The target was a DUF6471 domain-containing protein from Burkholderiales.

Target sequence: MNPRQFYEARAKSIVKEVRETKDISYKELARRLEATGVTVDVQVLINRINQGKFSFAFALQLLAVMGVEHLEIPQQQAPLKAPGAKKLAR

Starting nanobody, numbered sequentially along the chain: ELQLVESGGGLVQAGGSLTVSCAASGFTIRESSMHWSRQAPGKERELVATIVLGIVRSYADTVKGRFTISRDNAKNTLYLQMNSLKPEDTAMYYCARREPGEYGAYYWGQGTQVTVSG

Here is the predicted structure of the unmutated complex.
Amino acid sequence: MNPRQFYEARAKSIVKEVRETKDISYKELARRLEATGVTVDVQVLINRINQGKFSFAFALQLLAVMGVEHLEIPQQQAPLKAPGAKKLAR
Amino acid sequence: ELQLVESGGGLVQAGGSLTVSCAASGFTIRESSMHWSRQAPGKERELVATIVLGIVRSYADTVKGRFTISRDNAKNTLYLQMNSLKPEDTAMYYCARREPGEYGAYYWGQGTQVTVSG
């Protein structure tokens, strides 16, 4: 995975995995955003998150309403996995 | 086989501190999504602290500023440091791991009891 693809995938994964781990439905996420004064269509929210087309400001808002307090910036260790190496994920 | 074994629970005086541990085997915690939950008698299990993908930490409002989730990747162990303990923190504390991806399965430990007196 090239560096741009890596960071794009990580940004999307962070938002999605936080939501999943904290068991927050998209309806509940939308409700939390609306409580902060943001007008939200649930389907639009789902699409924005799945496509990864969200501003850094919106990402911060999403993480905040989901209760995130600390984010370690991901670092790509190596651009490619070694040829012939076993895949680490199934 | 995936296993999570909590330890370090005990009796502690209100205002005191305690660290509970969760030794993991069968997977590497480095980039895993894990959390601590707790269940007090007669109450539903509640999420206490999370570490998502190894890099994102969050806490329940009831423990913010008092509890810290952390990990030691070399020991494959997750920690929960609990400071300024209150009687309301008395509960069985469970370590859990979520499989990556949408609708990933959860794996739970057996729990360790924390009792706060005073």

All structures and outcomes described here were computed predictions, not experimental measurements.

The first round tested E102->N in the binder's CDR3, which was likely a wash. The substitution replaced a negative charge with a shorter, neutral amide, but neither version could be placed reliably on the target. The starting nanobody remained the working design.

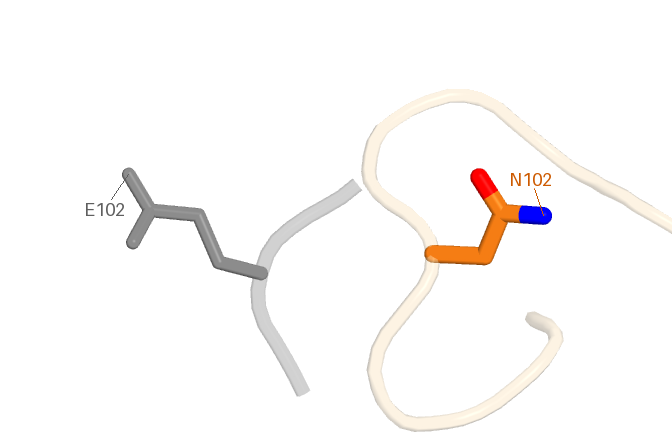
E102->N, with the old binder overlaid on the new pose, the old side chain in gray and the new in orange; no target residue (blue elsewhere) is near enough to be drawn. Dashes in these pictures mark polar contacts in a single prediction; a bond that most other predictions lack is treated as absent in the text.

Round 2 combined V52->I and R57->L in CDR2 with R98->I in CDR3, giving an interface likely worse than that of the working design. Two positive charges gave way to hydrocarbon, but without a dependable binding geometry the decline could not be traced to any contact.

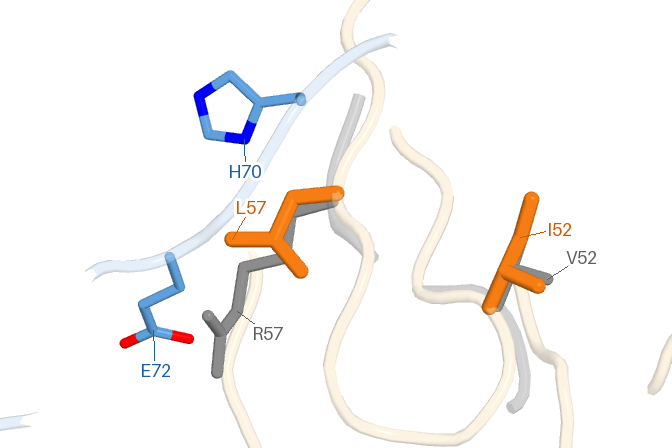
R57->L and V52->I with target H70 and E72, the old binder overlaid on the new pose.

In round 3, R57->S alone was predicted to compromise affinity. The binder's placement remained uncertain, although the result suggested that the length or charge of arginine was useful in this background.

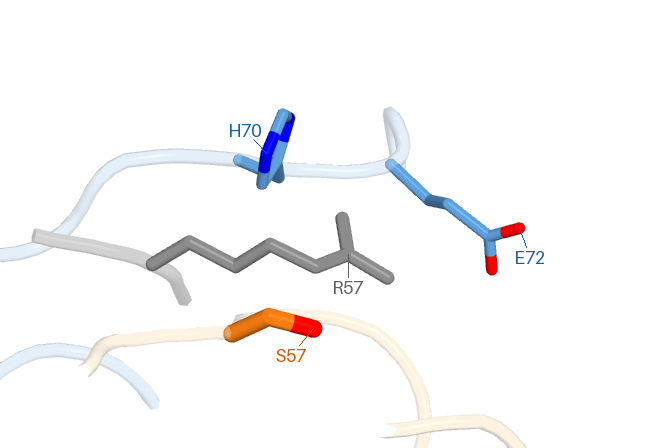
R57->S with target H70 and E72.

For P100->D and G101->E in round 4, predicted affinity was classed as compromised. The pair made CDR3 more acidic and removed both a rigid proline and a flexible glycine. No trustworthy contacts were available to distinguish these effects.

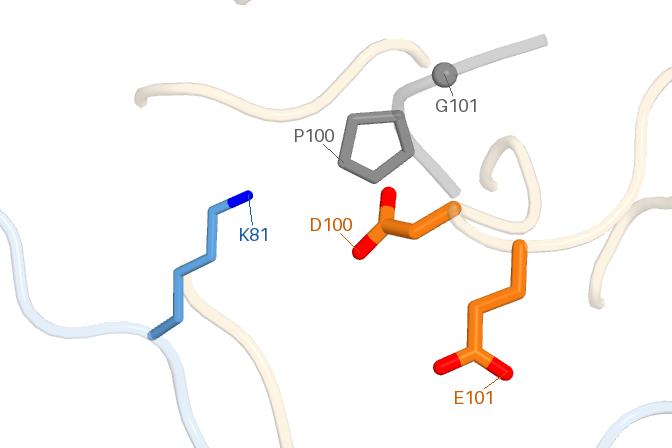
G101->E and P100->D with target K81, the old binder overlaid on the new pose.

Round 5 introduced T50->N, V52->L and R98->L, and the computed call was that binding went down. This variant also lacked a well-defined position on the target, leaving the loss unexplained.

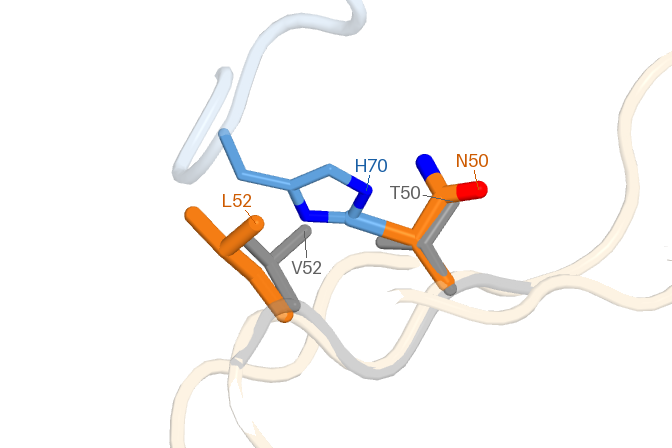
V52->L and T50->N with target H70, the old binder overlaid on the new pose.

In round 6, I55->R in CDR2 likely made no difference, although the variant could now be placed with confidence. Binder R55 lay against target E72 and P74, forming a salt bridge and a main-chain hydrogen bond with E72. It also approached the positive target R10, and that repulsion may have offset the gains. The substitution was not retained.

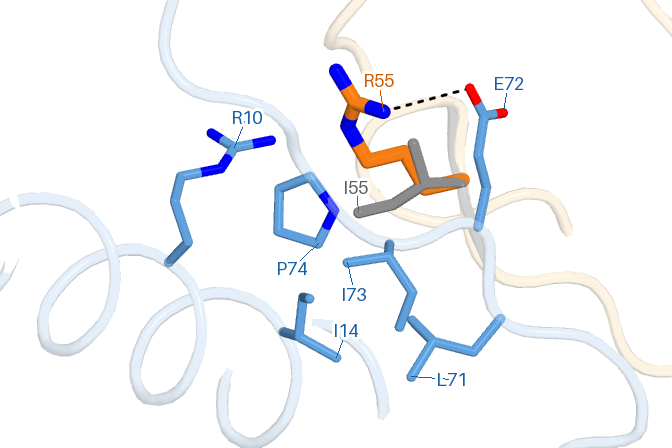
I55->R among target R10, I14, L71, E72, I73 and P74.

Round 7 paired S58->Y in CDR2 with P100->G, and the interface was likely poorer than the working design's. One substitution added bulk and the other loosened CDR3, but the complex was too uncertain to implicate either.

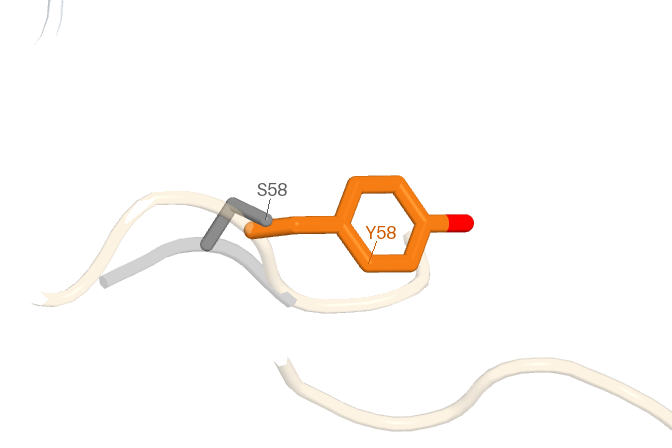
S58->Y, the old binder overlaid on the new pose, with no target residue near enough to be drawn.

In round 8, T50->W in CDR2 was predicted to boost affinity. Whereas the threonine version had no settled placement, the tryptophan rested against target T21 and K22. Its broad ring probably helped anchor the binder by covering the methyl group of the former and the aliphatic stem of the latter. This variant became the working design.

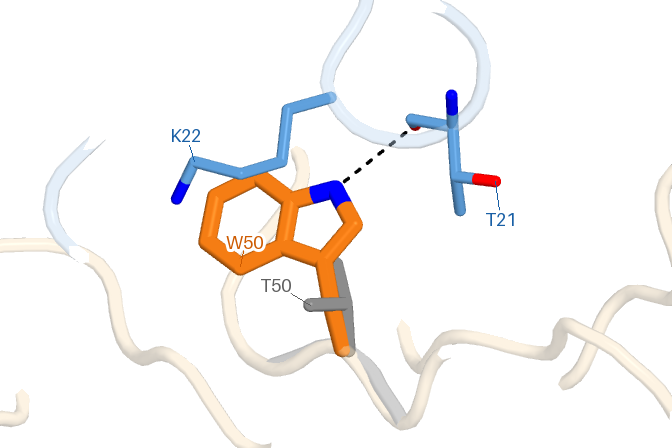
T50->W with target T21 and K22, the old binder overlaid on the new pose.

For L53->N in round 9, modelled affinity was classed as severely compromised. Binder L53, in CDR2, had lain against S13, I14 and E17 on a target helix, and with asparagine the complex was no longer well defined. In this background, the binder apparently depended on the leucine's nonpolar packing.

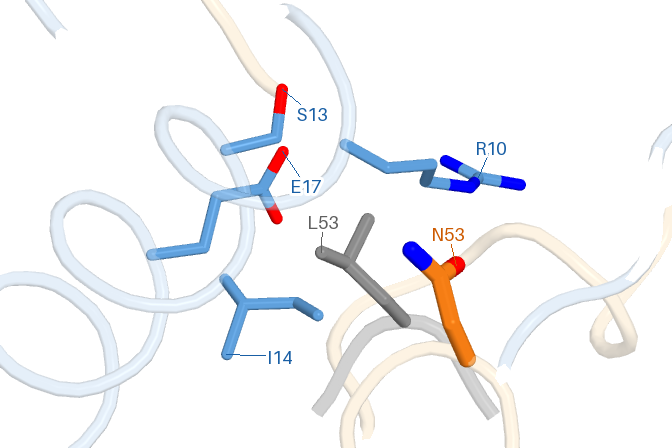
L53->N with target R10, S13, I14 and E17, the variant overlaid on the earlier pose.

Round 10 brought together R57->N, S58->A and R98->S, and the prediction was that binding fell sharply. Binder R57 had formed a salt bridge with target E72, and binder S58 had hydrogen-bonded to target K22 and the G67 backbone. Binder R98 had formed another salt bridge, with target E20. The variant lost its reliable placement, plausibly because several polar anchors disappeared at once.

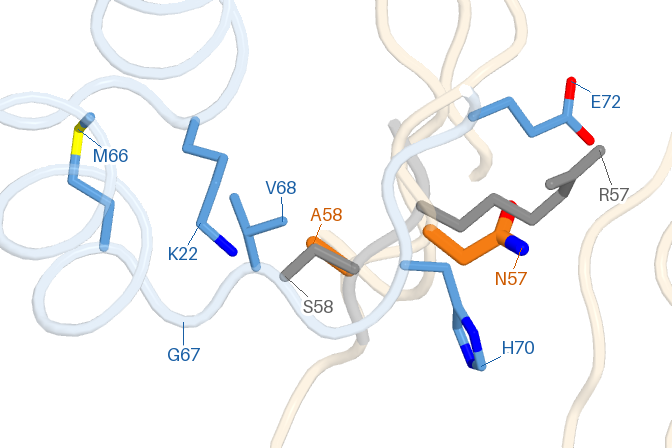
S58->A and R57->N with target K22, G67, H70 and E72, the variant overlaid on the earlier pose.

In round 11, V52->N was likely a major setback. Binder V52 had nestled against E17, V18 and T21 on the target helix, and the variant could not be positioned with confidence. An amide probably suited this patch poorly, since burial beside target V18 would cost it hydrogen bonds to water.

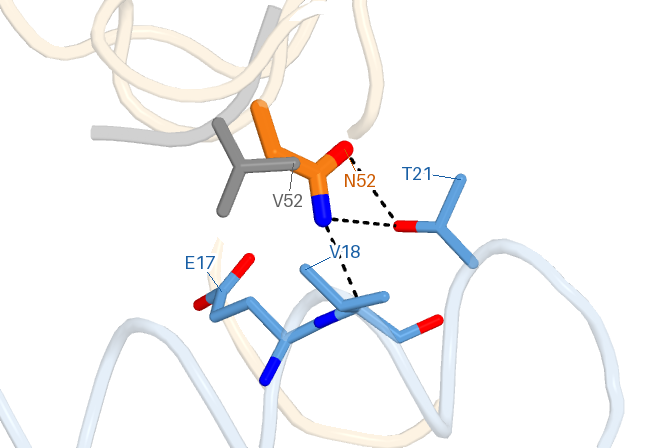
V52->N with target E17, V18 and T21.

With R57->K in round 12, the interface was likely worse than that of the working design. Besides bridging to target E72, the arginine had leaned on target H70 and made main-chain hydrogen bonds with E69 and H70 of that strand. Lysine kept the charge but left the placement uncertain, suggesting that charge alone did not account for the arginine's contribution.

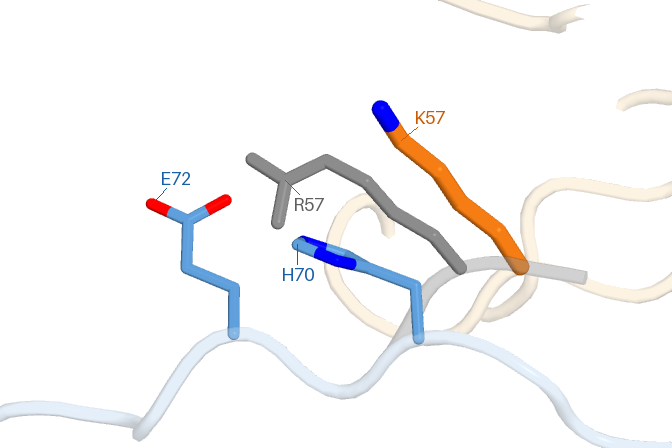
R57->K with target H70 and E72.

In round 13, V56->A in CDR2 and Y106->R in CDR3 were together predicted to boost affinity greatly. Binder V56 had pressed against target V18 and V68, which alanine only grazed. At binder position 106, a hydrogen bond to target D23 became a salt bridge, and the binder's framework R71 gained another with target E72. Better charge pairing and reduced crowding may both have contributed, but their shares could not be separated. Both substitutions were carried forward.

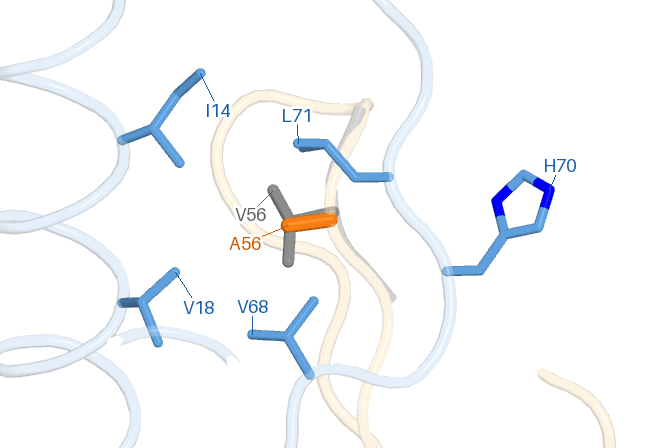
V56->A among target I14, V18, V68, H70 and L71.

For S58->Y, P100->H and R106->S in round 14, expected affinity was classed as heavily compromised. The three original residues had respectively hydrogen-bonded to target K22 and G67, contacted target E17 and paired with target D23. No dependable complex remained. Crowding by the new rings and loss of the salt bridge were both plausible causes.

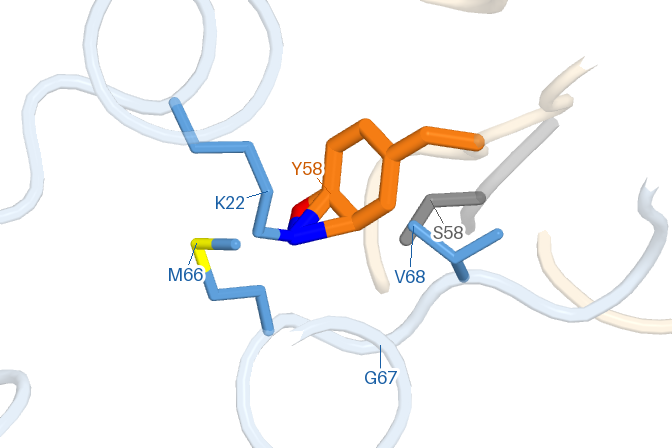
S58->Y with target K22, M66, G67 and V68.

Round 15 tested I55->H with P100->R, and the computed call was that binding dropped steeply. Histidine kept the main-chain bond to target E72 but exchanged isoleucine's contact with target L71 for one with P74. Binder R100 gained a salt bridge with target E17, as did binder R57 with target E72. However, binder S33 lost its packing against target T21, and binder S58 lost its packing against target K22 and its bond to G67. The added charge pairs apparently could not compensate for a poorer fit.

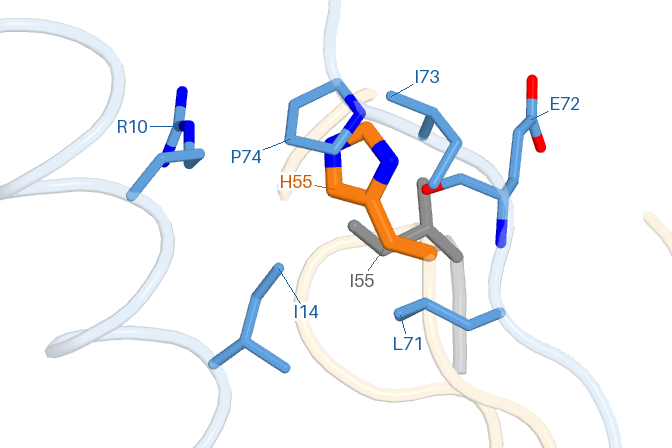
I55->H among target R10, I14, L71, E72, I73 and P74.

In round 16, the combination of L53->N, I55->V and R57->I was likely an improvement. Binder N53 formed hydrogen bonds with target R10, S13 and E17, where leucine had offered only packing, and binder E31 in CDR1 came to rest against target R10. Binder V55 and I57 preserved their predecessors' packing and main-chain bonds along the target strand, consistent with the preference of β-branched residues for extended backbones. Since L53->N alone had fared badly in round 9, its polar network may have required support from the other substitutions made since. All three entered the working design.

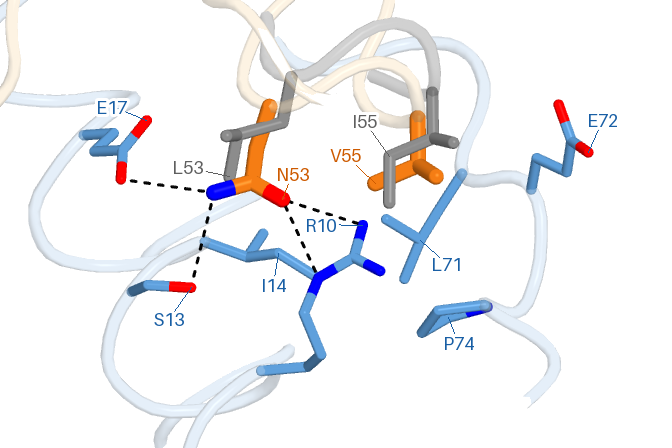
I55->V and L53->N with target R10, S13, I14, E17, L71 and E72.

Round 17 applied the reversions W50->T, N53->L and A56->V, giving an interface likely far worse than the working design's. Threonine reached target T21 but not K22, and leucine gave up the hydrogen bonds to the target helix. Valine touched more of the target than alanine had, yet neighbouring binder V55 lost contact with target L71. The added packing thus seemed insufficient to cover these losses, though no single reversion could be blamed.

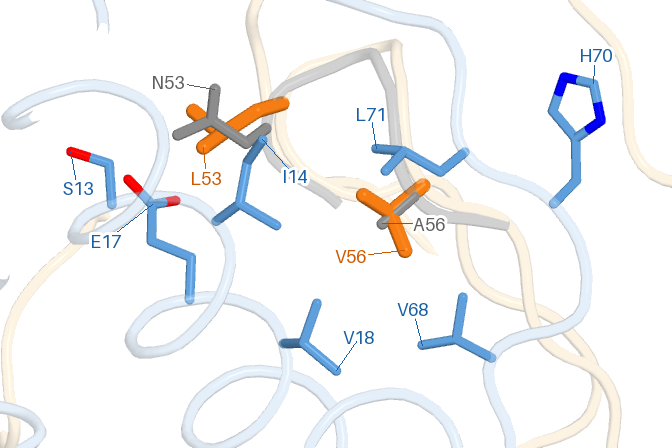
N53->L and A56->V with target S13, I14, E17, V18, V68 and L71.

In round 18, W50->R, N53->K and G101->Y were predicted to compromise affinity severely, and the binder's placement became uncertain. The substitutions removed the ring covering target T21 and K22 and put a positive charge where asparagine had bonded to target R10. They also replaced a glycine whose backbone had bonded to target E20. Any of these could have contributed.

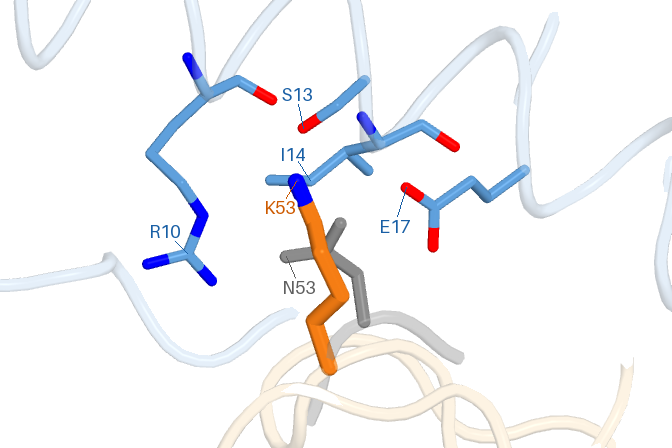
N53->K with target R10, S13, I14 and E17, the variant overlaid on the earlier pose.

The best design overall came from round 16 and carried T50->W, L53->N, I55->V, V56->A, R57->I and Y106->R. It had a confidently modelled interface and was predicted to bind far better than the starting nanobody.

Final sequence: ELQLVESGGGLVQAGGSLTVSCAASGFTIRESSMHWSRQAPGKERELVAWIVNGVAISYADTVKGRFTISRDNAKNTLYLQMNSLKPEDTAMYYCARREPGEYGARYWGQGTQVTVSG

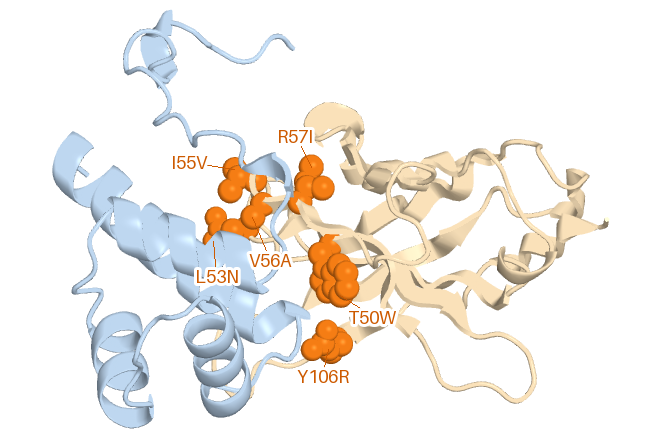
The final complex, with the target in pale blue, the binder in pale orange and the side chains that differ from the start as orange spheres.

Taken together, the predictions favored a binder whose CDR2 spanned the target's helix and strand. Against the helix, they favored a large aromatic at binder position 50, a compact hydrophobe at 52 and, in the final background, a hydrogen-bonding amide at 53. Along target E69 to E72, they favored main-chain pairing through β-branched residues at binder positions 55 and 57, with small residues at 56 and 58. Complementary charges surrounded this core: binder K64, R71, R98 and R106 met target E69, E72, E20 and D23, while binder E31 and E102 met target R10 and R19.

The predictions disfavored asparagine at binder position 52, serine or lysine at 57, and asparagine at 53 without its accompanying substitutions. Combinations that replaced binder W50, S58, R98, P100 or G101 also fared poorly, even in a case where new salt bridges formed.